# Minibinder design against an Actinomycetes tetratricopeptide repeat protein

The target is a tetratricopeptide repeat protein from Actinomycetes, possibly a single domain of it.

Target sequence: MQEYERAVLFYEARDYAGAARILRPLVDAEPRKLGTRLLLARAYYHSAQLGRAEAELRAVLEQDPAEAYAHLVLGRTLERQNRPVEAIRHLRLAEAMTGGGARE

Starting binder: MSLEDMSPEELDEKLDEVEQELEEAFEDYKAKKGVTDEEADKAFKELYEEYSDLREFYKDWKNASGGKSPRGKSALINLIEKIERNINELRSS

Co-folded model of the target and the binder:
Amino acid sequence: MQEYERAVLFYEARDYAGAARILRPLVDAEPRKLGTRLLLARAYYHSAQLGRAEAELRAVLEQDPAEAYAHLVLGRTLERQNRPVEAIRHLRLAEAMTGGGARE
Amino acid sequence: MSLEDMSPEELDEKLDEVEQELEEAFEDYKAKKGVTDEEADKAFKELYEEYSDLREFYKDWKNASGGKSPRGKSALINLIEKIERNINELRSS
Repeated sequence: MQEYERAVLFYEARDYAGAARILRPLVDAEPRKLGTRLLLARAYYHSAQLGRAEAELRAVLEQDPAEAYAHLVLGRTLERQNRPVEAIRHLRLAEAMTGGGARE
Repeated sequence: MSLEDMSPEELDEKLDEVEQELEEAFEDYKAKKGVTDEEADKAFKELYEEYSDLREFYKDWKNASGGKSPRGKSALINLIEKIERNINELRSS
């Protein structure tokens, strides 16, 4: 079984910390593979590792500022960190990029 | 000229035009409704925040790709069209 697919199984089973442990080496091996990095960020977000989630989401957006889903998750991450002014910027960008229909 | 045909520099100028449209809409709103600056500020708060977001996104897009990312350009155009619609709706209310 490929390690990425194993991480997805952990994520879908809501073992988010387990998913993150599988995904971290994959991101380190292929740092420009944004889909893997985004799944890692989501796993950090759902396991309440909010600082790590923020770091990965900003790395995604550094390479692709138009990644609407990264803006959405970053905005939610910043809200949970009690940074609502910064969060609003990203949530608005996510909404405008998707026509207001995107939900996690 | 359509927004899709504009260079990054022309889009920068377009953003200045949007800001001017926003300022004109603000003054027109005060004059037509007879409201205070404070009341007009409340009505326009979201539009000013949208403009700020638009400028921040333009900066990020240009820095990341030199203004060459087509996905980023499409997102920028969607943001411009959204704010222009919101300005027009407020002016016609």

All structures and outcomes here are computed, and none has been confirmed by experiment.

## Trial 1: D53A, D60E, N78T

Binder D53 forms a salt bridge with target R92, binder D60 rests on target P65, and binder N78 grazes target A96 and M97. The variant underperforms the parent sequence in silico and has no reliable pose. Removing the carboxylate at 53 may be responsible, although the three mutations cannot be separated.

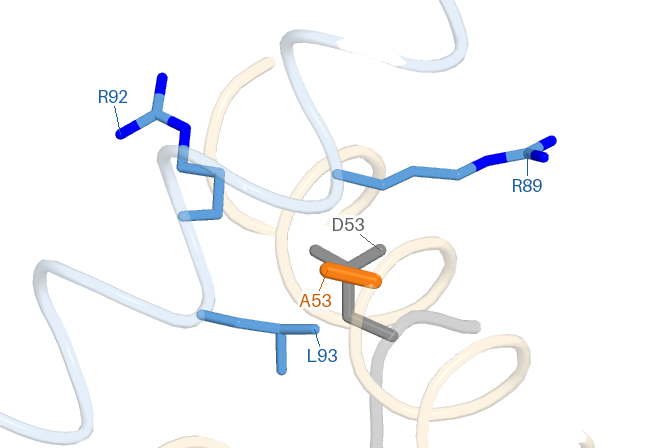
D53A near target R89, R92 and L93, with the old side chain gray, the new one orange and target residues blue. The close-ups each come from a single predicted structure, whose polar contacts are dashed; some don't hold up in repeat predictions, and the text doesn't count them.

## Trial 2: D53E, A75H

The binder's D53, paired with target R92, grows longer, while its A75, lying against target M97, gains a ring. Predicted affinity falls sharply, and the complex cannot be modelled with confidence. The charge is preserved, so the likely problem is fit: glutamate may overreach, or histidine may crowd the methionine.

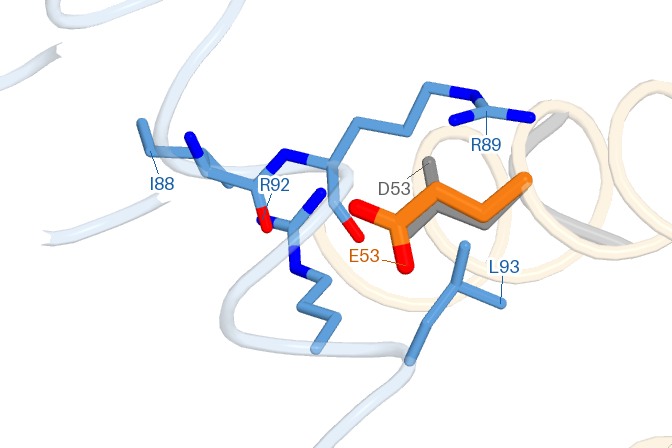
D53E overlaid on the parent pose, near target R89, R92 and L93.

## Trial 3: E56N, R71K, L79E

Binder E56 lies against target R89, and binder L79 against target L93 and A96. Binder R71 forms salt bridges with target D64 and E67, packs against target A66 and hydrogen-bonds to its backbone. The calculation strongly disfavors the variant and settles on no dependable placement. Lysine probably cannot reproduce arginine's spread of hydrogen bonds, and glutamate at 79 brings charge to a nonpolar patch.

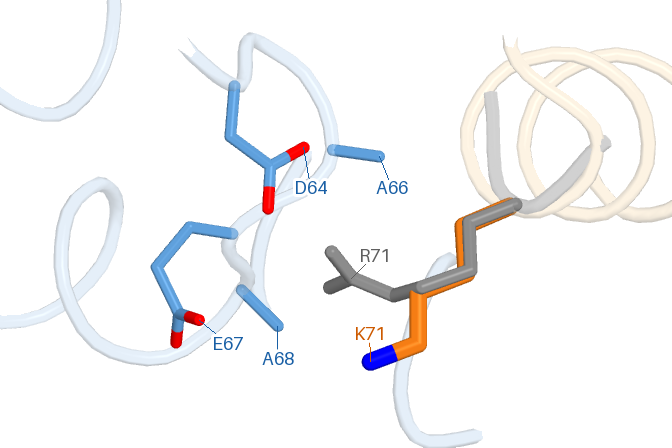
R71K overlaid on the parent pose, near target D64, A66 and E67.

## Trial 4: D53L, R71E, A75S

These mutations alter the binder's contacts with target R92 (from D53), target D64 and E67 (from R71) and target M97 (from A75). The variant underperforms badly in silico, with its docking uncertain. Glutamate at 71 would face acidic residues and leucine cannot form a salt bridge, so either could explain the loss.

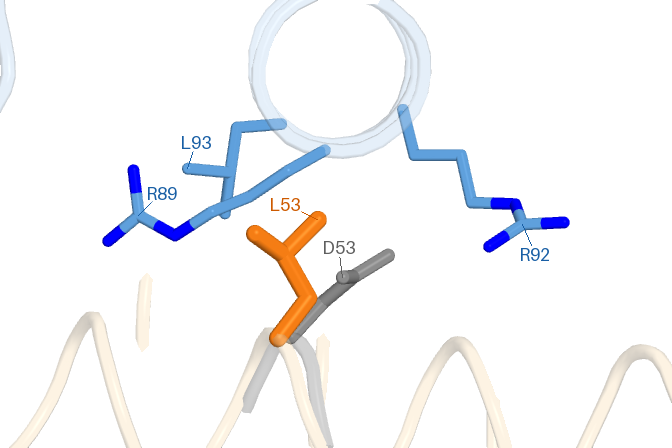
D53L overlaid on the parent pose, near target R89, R92 and L93.

## Trial 5: E56V, F57I, R71M

Binder F57 covers target P65, A66, L93 and M97, while binder E56 meets target R89 and binder R71 pairs with target D64 and E67. Predicted affinity drops steeply, and no trustworthy pose emerges. Methionine keeps much of arginine's length without its charge, a plausible cause, though the aromatic ring at 57 disappears too.

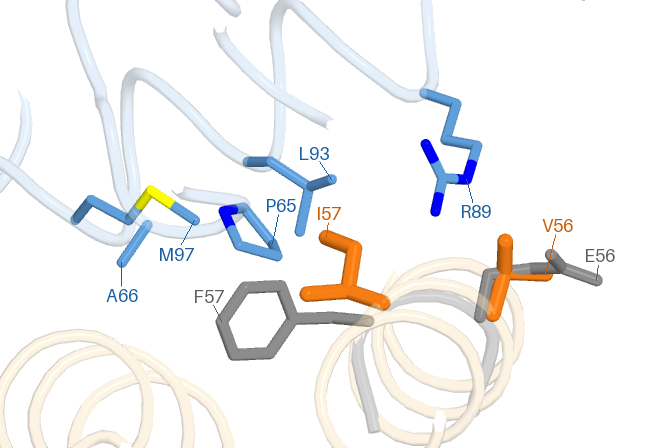
F57I and E56V overlaid on the parent pose, near target P65, R89, L93 and M97.

## Trial 6: P8L, Y58F

Neither P8, in the binder's first helix, nor Y58, in its second, touches the target consistently. The variant outperforms in silico and becomes the parent sequence. L8 and F58 also make no lasting target contact, so their contacts do not explain the gain. An effect on the binder's own fold is possible.

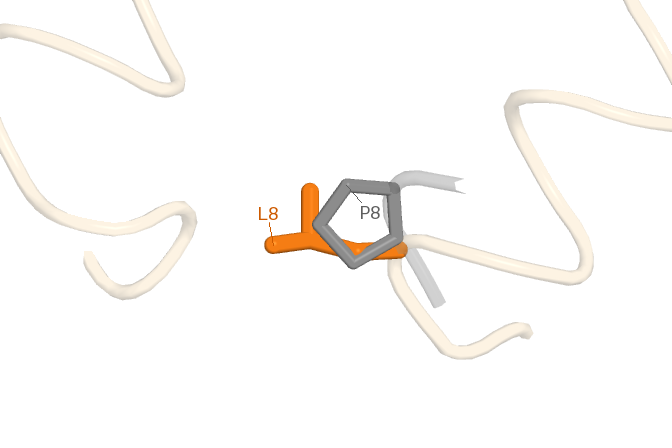
P8L, with no target residue close enough to draw.

## Trial 7: A75S, L79H

On the binder's third helix, A75 touches target M97 and L79 touches target L93 and A96. The pair is heavily disfavored by the calculation, which yields no credible pose. Both replacements are more polar, which probably suits this hydrophobic surface poorly.

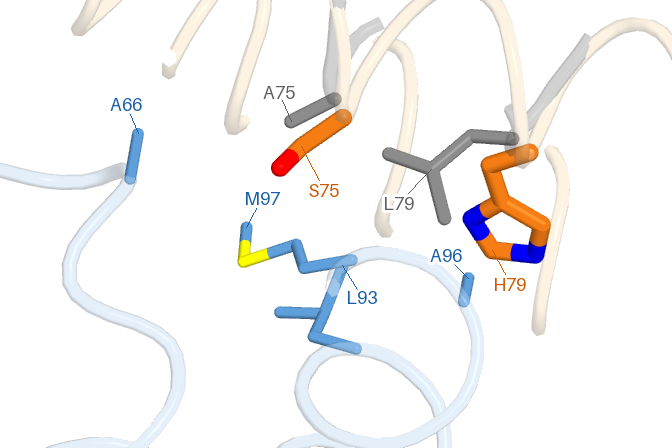
A75S and L79H overlaid on the parent pose, near target L93, A96 and M97.

## Trial 8: E49K, A64R, K82E

In the current parent sequence, E49 only brushes target R92, A64 sits against target P65, and K82 skims target R92 and A96. Predicted affinity falls a long way, and the binding mode is unresolved. Lysine at 49 may repel the target's arginine, and arginine at 64 may be too large beside the proline.

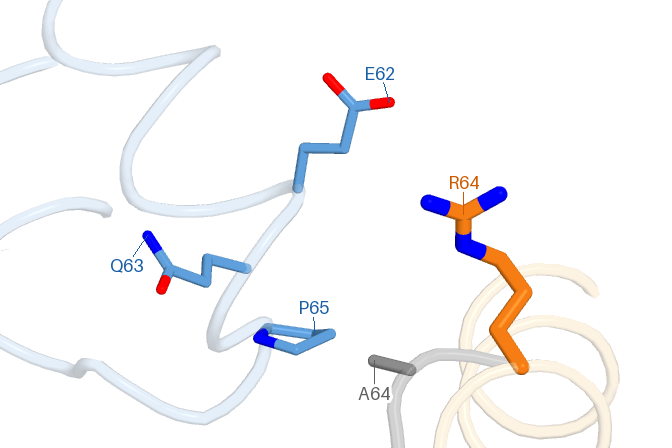
A64R overlaid on the parent pose, near target E62, Q63 and P65.

## Trial 9: D60W, W61Q, N78W

Binder D60 leans on target P65, which binder W61 just reaches, and binder N78 lightly touches target A96 and M97. In silico, the variant underperforms by a wide margin and has no well-defined pose. The new tryptophans may be too bulky, or losing W61 may disturb the binder's own packing.

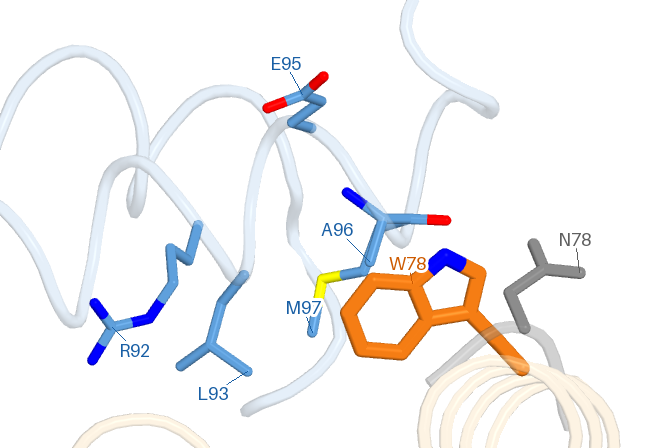
N78W overlaid on the parent pose, near target R92, A96 and M97.

## Trial 10: E50D, K82F

Both binder residues make marginal contact, E50 with target R92 and K82 with target R92 and A96. The calculation strongly disfavors the combination and cannot place it reliably. Such light contacts explain little, though phenylalanine is the more drastic chemical change.

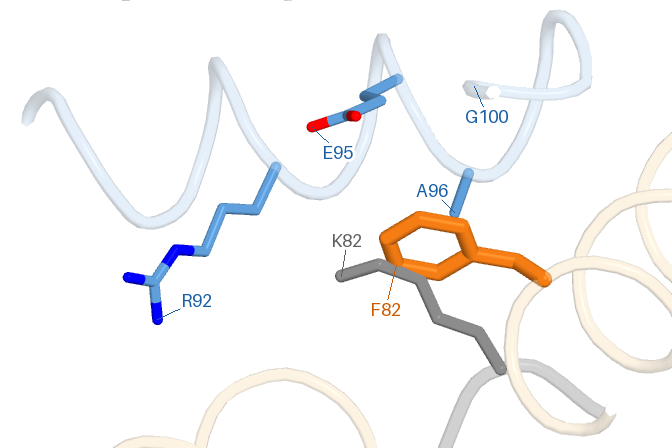
K82F near target R92, E95 and A96.

## Trial 11: D53S, L79F

Binder D53 now forms salt bridges with target R89 and R92, and binder L79 nestles against target L93 and A96. A large fall in predicted affinity follows, with no convincing pose. Serine gives up the charge pairing, and a rigid ring may not fit where leucine does.

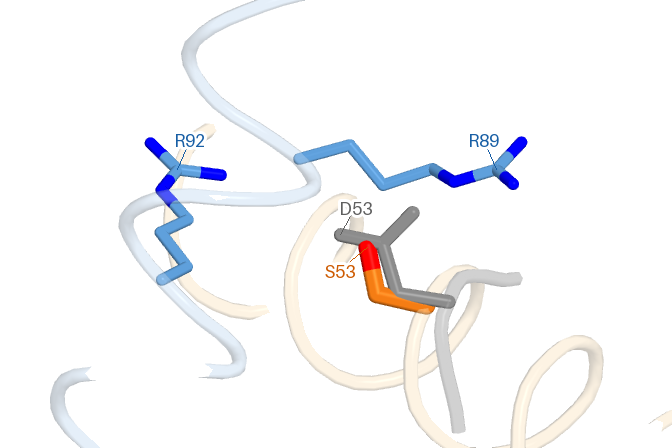
D53S near target R89 and R92.

## Trial 12: E49Q, F57R, K82Y

Binder F57 packs against target P65, A66 and M97, while binder E49 and K82 have only glancing contacts around target R92. The variant falls far short of the parent sequence in silico, and its placement is uncertain. Arginine at 57 is a likely contributor, since it puts charge into the nonpolar center of the interface.

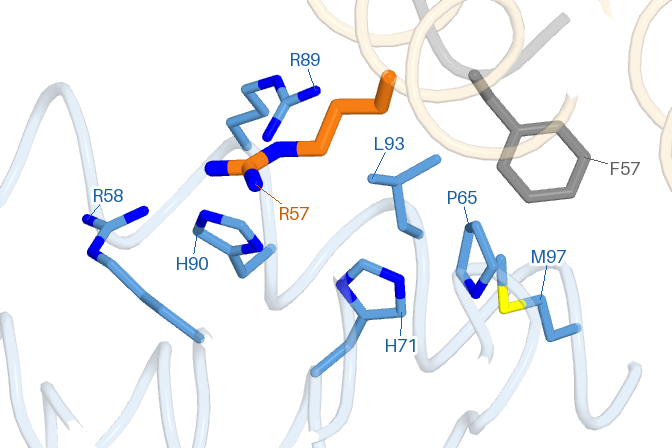
F57R overlaid on the parent pose, near target P65, L93 and M97.

## Trial 13: E49D, K82Q

Binder E49, which skims target R92, is shortened, and binder K82, near target R92 and A96, loses its charge. Predicted affinity is essentially unchanged, and the parent sequence is kept.

D49 has no persistent target contact, and Q82 still grazes target R92. Binder E50 gains packing against target R92, and binder N78 against target A96. Binder F57 trades target A66 for L93, while binder R71 loses its salt bridge to target E67. These shifts may roughly cancel.

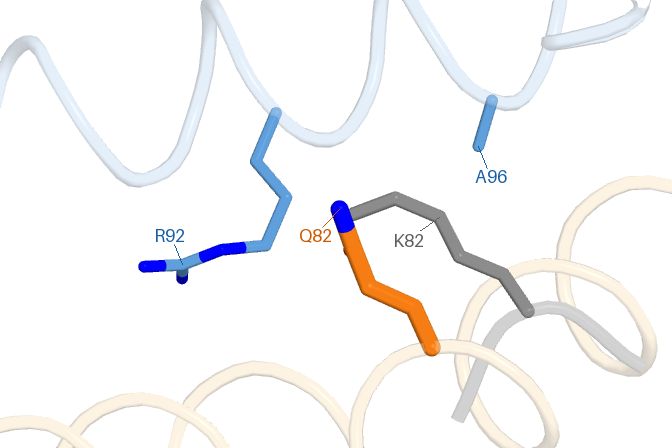
K82Q near target R92 and A96.

## Trial 14: F57M, A75V, K82I

Binder F57 and A75 both press on target M97, with F57 also covering target P65 and A66, and binder K82 lies at the edge of target R92 and A96. The set is strongly disfavored by the calculation and lacks a reliable pose. All the replacements are hydrophobic, which suggests that shape matters too: valine, for example, may need more room than position 75 offers.

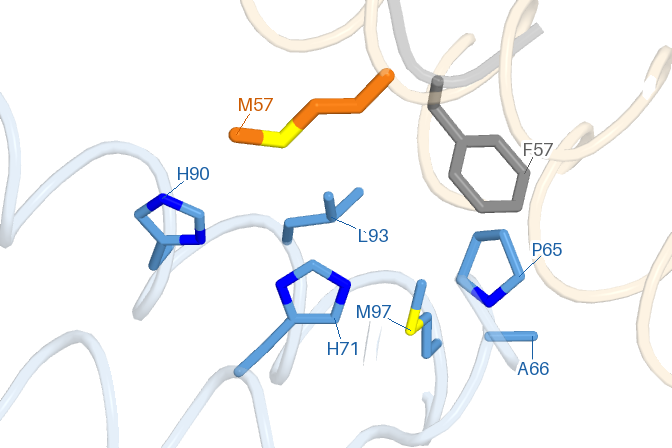
F57M near target P65, A66, L93 and M97.

## Trial 15: E56Q, F57I

Binder E56 packs against target R89 and forms a salt bridge with it, and binder F57 contacts target P65, A66 and M97. Predicted affinity falls, so neither mutation is retained.

Q56 loses steady contact with the target. I57 keeps phenylalanine's partners and adds target L93, while binder N78 gains packing and a hydrogen bond to the backbone of target M97. However, binder A64 leaves target P65, binder L79 leaves target A96, and binder R71 loses its hydrogen bond to target A66. The lost charge pair and this rearrangement may both contribute.

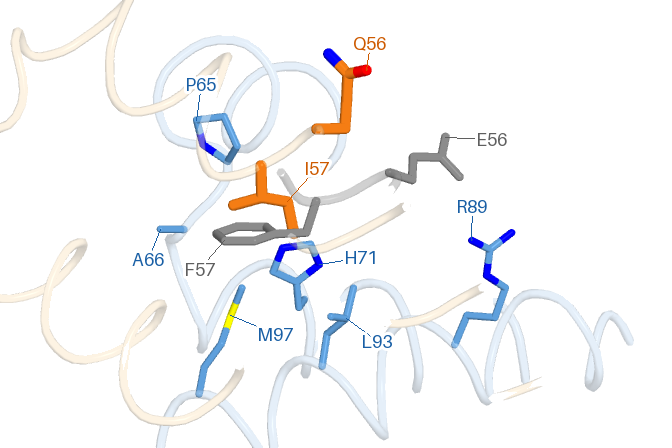
F57I and E56Q near target P65, A66, R89, L93 and M97.

## Trial 16: A43E, E50D, D60R

Along the binder's second helix, A43 has no regular target contact, E50 brushes target R92, and D60 rests on target P65. Predicted affinity rises sharply, and this variant becomes the parent sequence.

D50 forms a salt bridge with target R92, while binder D53 gives up its own bridge to that residue. R60 still packs against target P65, and E43 makes no steady contact. Binder E46 now lies against target R92, and binder E49 gains packing and a backbone hydrogen bond with target R89. A better arrangement of acids around these arginines may explain the gain, but no mutation is isolated, and E50D was also part of the disfavored trial 10.

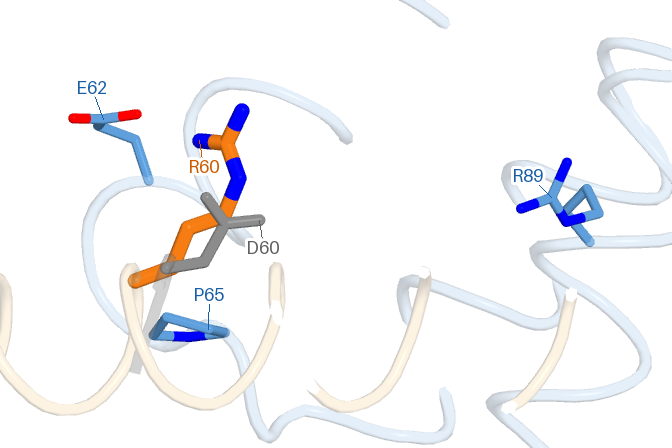
D60R near target E62, P65 and R89.

## Trial 17: V18I, R71S, E89K

The binder's V18 and E89 have no consistent target contact, whereas its R71 ties together target D64, E67 and the A66 backbone. The variant greatly underperforms in silico, with no dependable pose. Serine is short and uncharged, so loss of the R71 network is the likeliest cause.

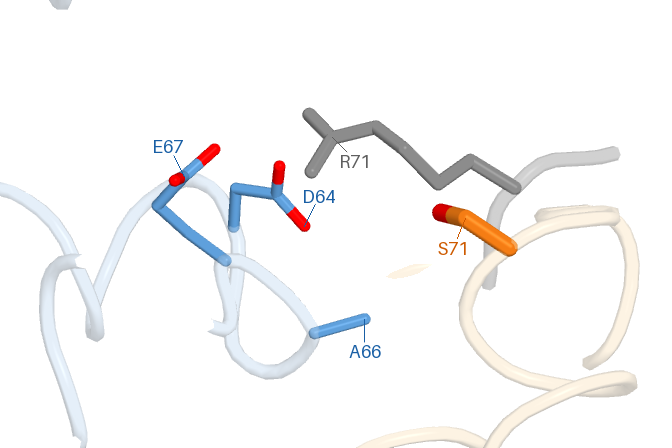
R71S near target D64, A66 and E67.

## Trial 18: S69T, K82F

Binder S69 sits in a loop without steady target contact, and binder K82 is now close to the like charge of target R92. The calculation disfavors the pair by a large margin and leaves the pose unresolved. Removing the repulsion might have helped, so the contacts do not account for this. K82F also appears in trial 10, which makes it suspect, though it is never tested alone.

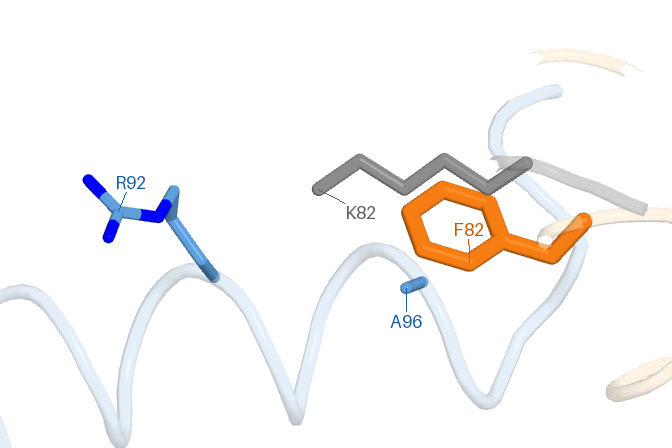
K82F overlaid on the parent pose, near target R92 and A96.

## Trial 19: P70E, R71S, N88R

Binder P70 and N88 make no lasting target contact, while binder R71 engages the target's D64, A66 and E67. Predicted affinity plunges, and no reliable complex is found. R71S recurs with different companions from trial 17, strengthening the inference that this arginine matters.

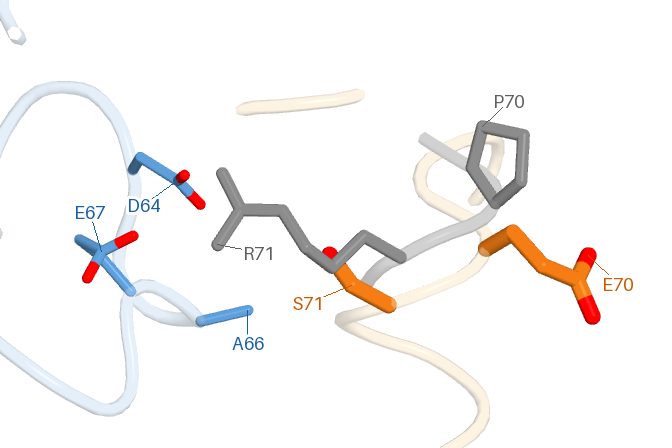
R71S and P70E near target D64, A66 and E67.

## The best design and what the target wants

The best design comes from trial 16 and carries P8L, A43E, E50D, Y58F and D60R. It far outperforms the starting binder in silico, and its interface is predicted with confidence.

Final binder: MSLEDMSLEELDEKLDEVEQELEEAFEDYKAKKGVTDEEADKEFKELYEDYSDLREFFKRWKNASGGKSPRGKSALINLIEKIERNINELRSS

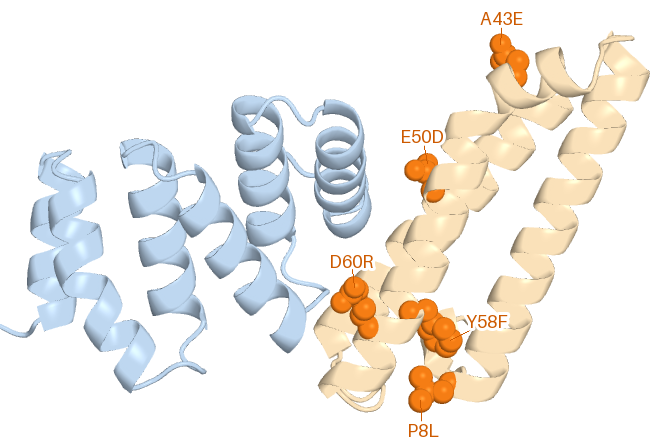
The final complex, with the target pale blue, the binder pale orange and side chains that differ from the start as orange spheres.

The predictions favor a nonpolar center with complementary charges on either side. At the center, binder F57 covers target P65, A66 and M97, binder A75 meets target M97, and binder L79 packs against target L93 and M97. This suggests keeping an aromatic ring at 57, a small side chain at 75 and leucine at 79. Binder N78 adds a hydrogen bond to the target's M97 backbone, and binder R60 and A64 rest on target P65.

On one side, the calculation favors arginine at binder position 71, which pairs with target D64 and E67 and hydrogen-bonds to the A66 backbone. On the other, it favors acids along the binder's second helix: E49 and D50 pair with target R92, E46 packs against it, and D53 pairs with target R89.

Every variant that replaces binder D53, F57, R71, A75 or L79 is disfavored, though always with other mutations present. The predictions argue against charge in the nonpolar center, added bulk at binder positions 64, 75 and 78, and large hydrophobic residues at 82. Binder K82 remains near target R92, but replacing it with glutamine, alongside E49D in an earlier parent sequence, brings no predicted gain.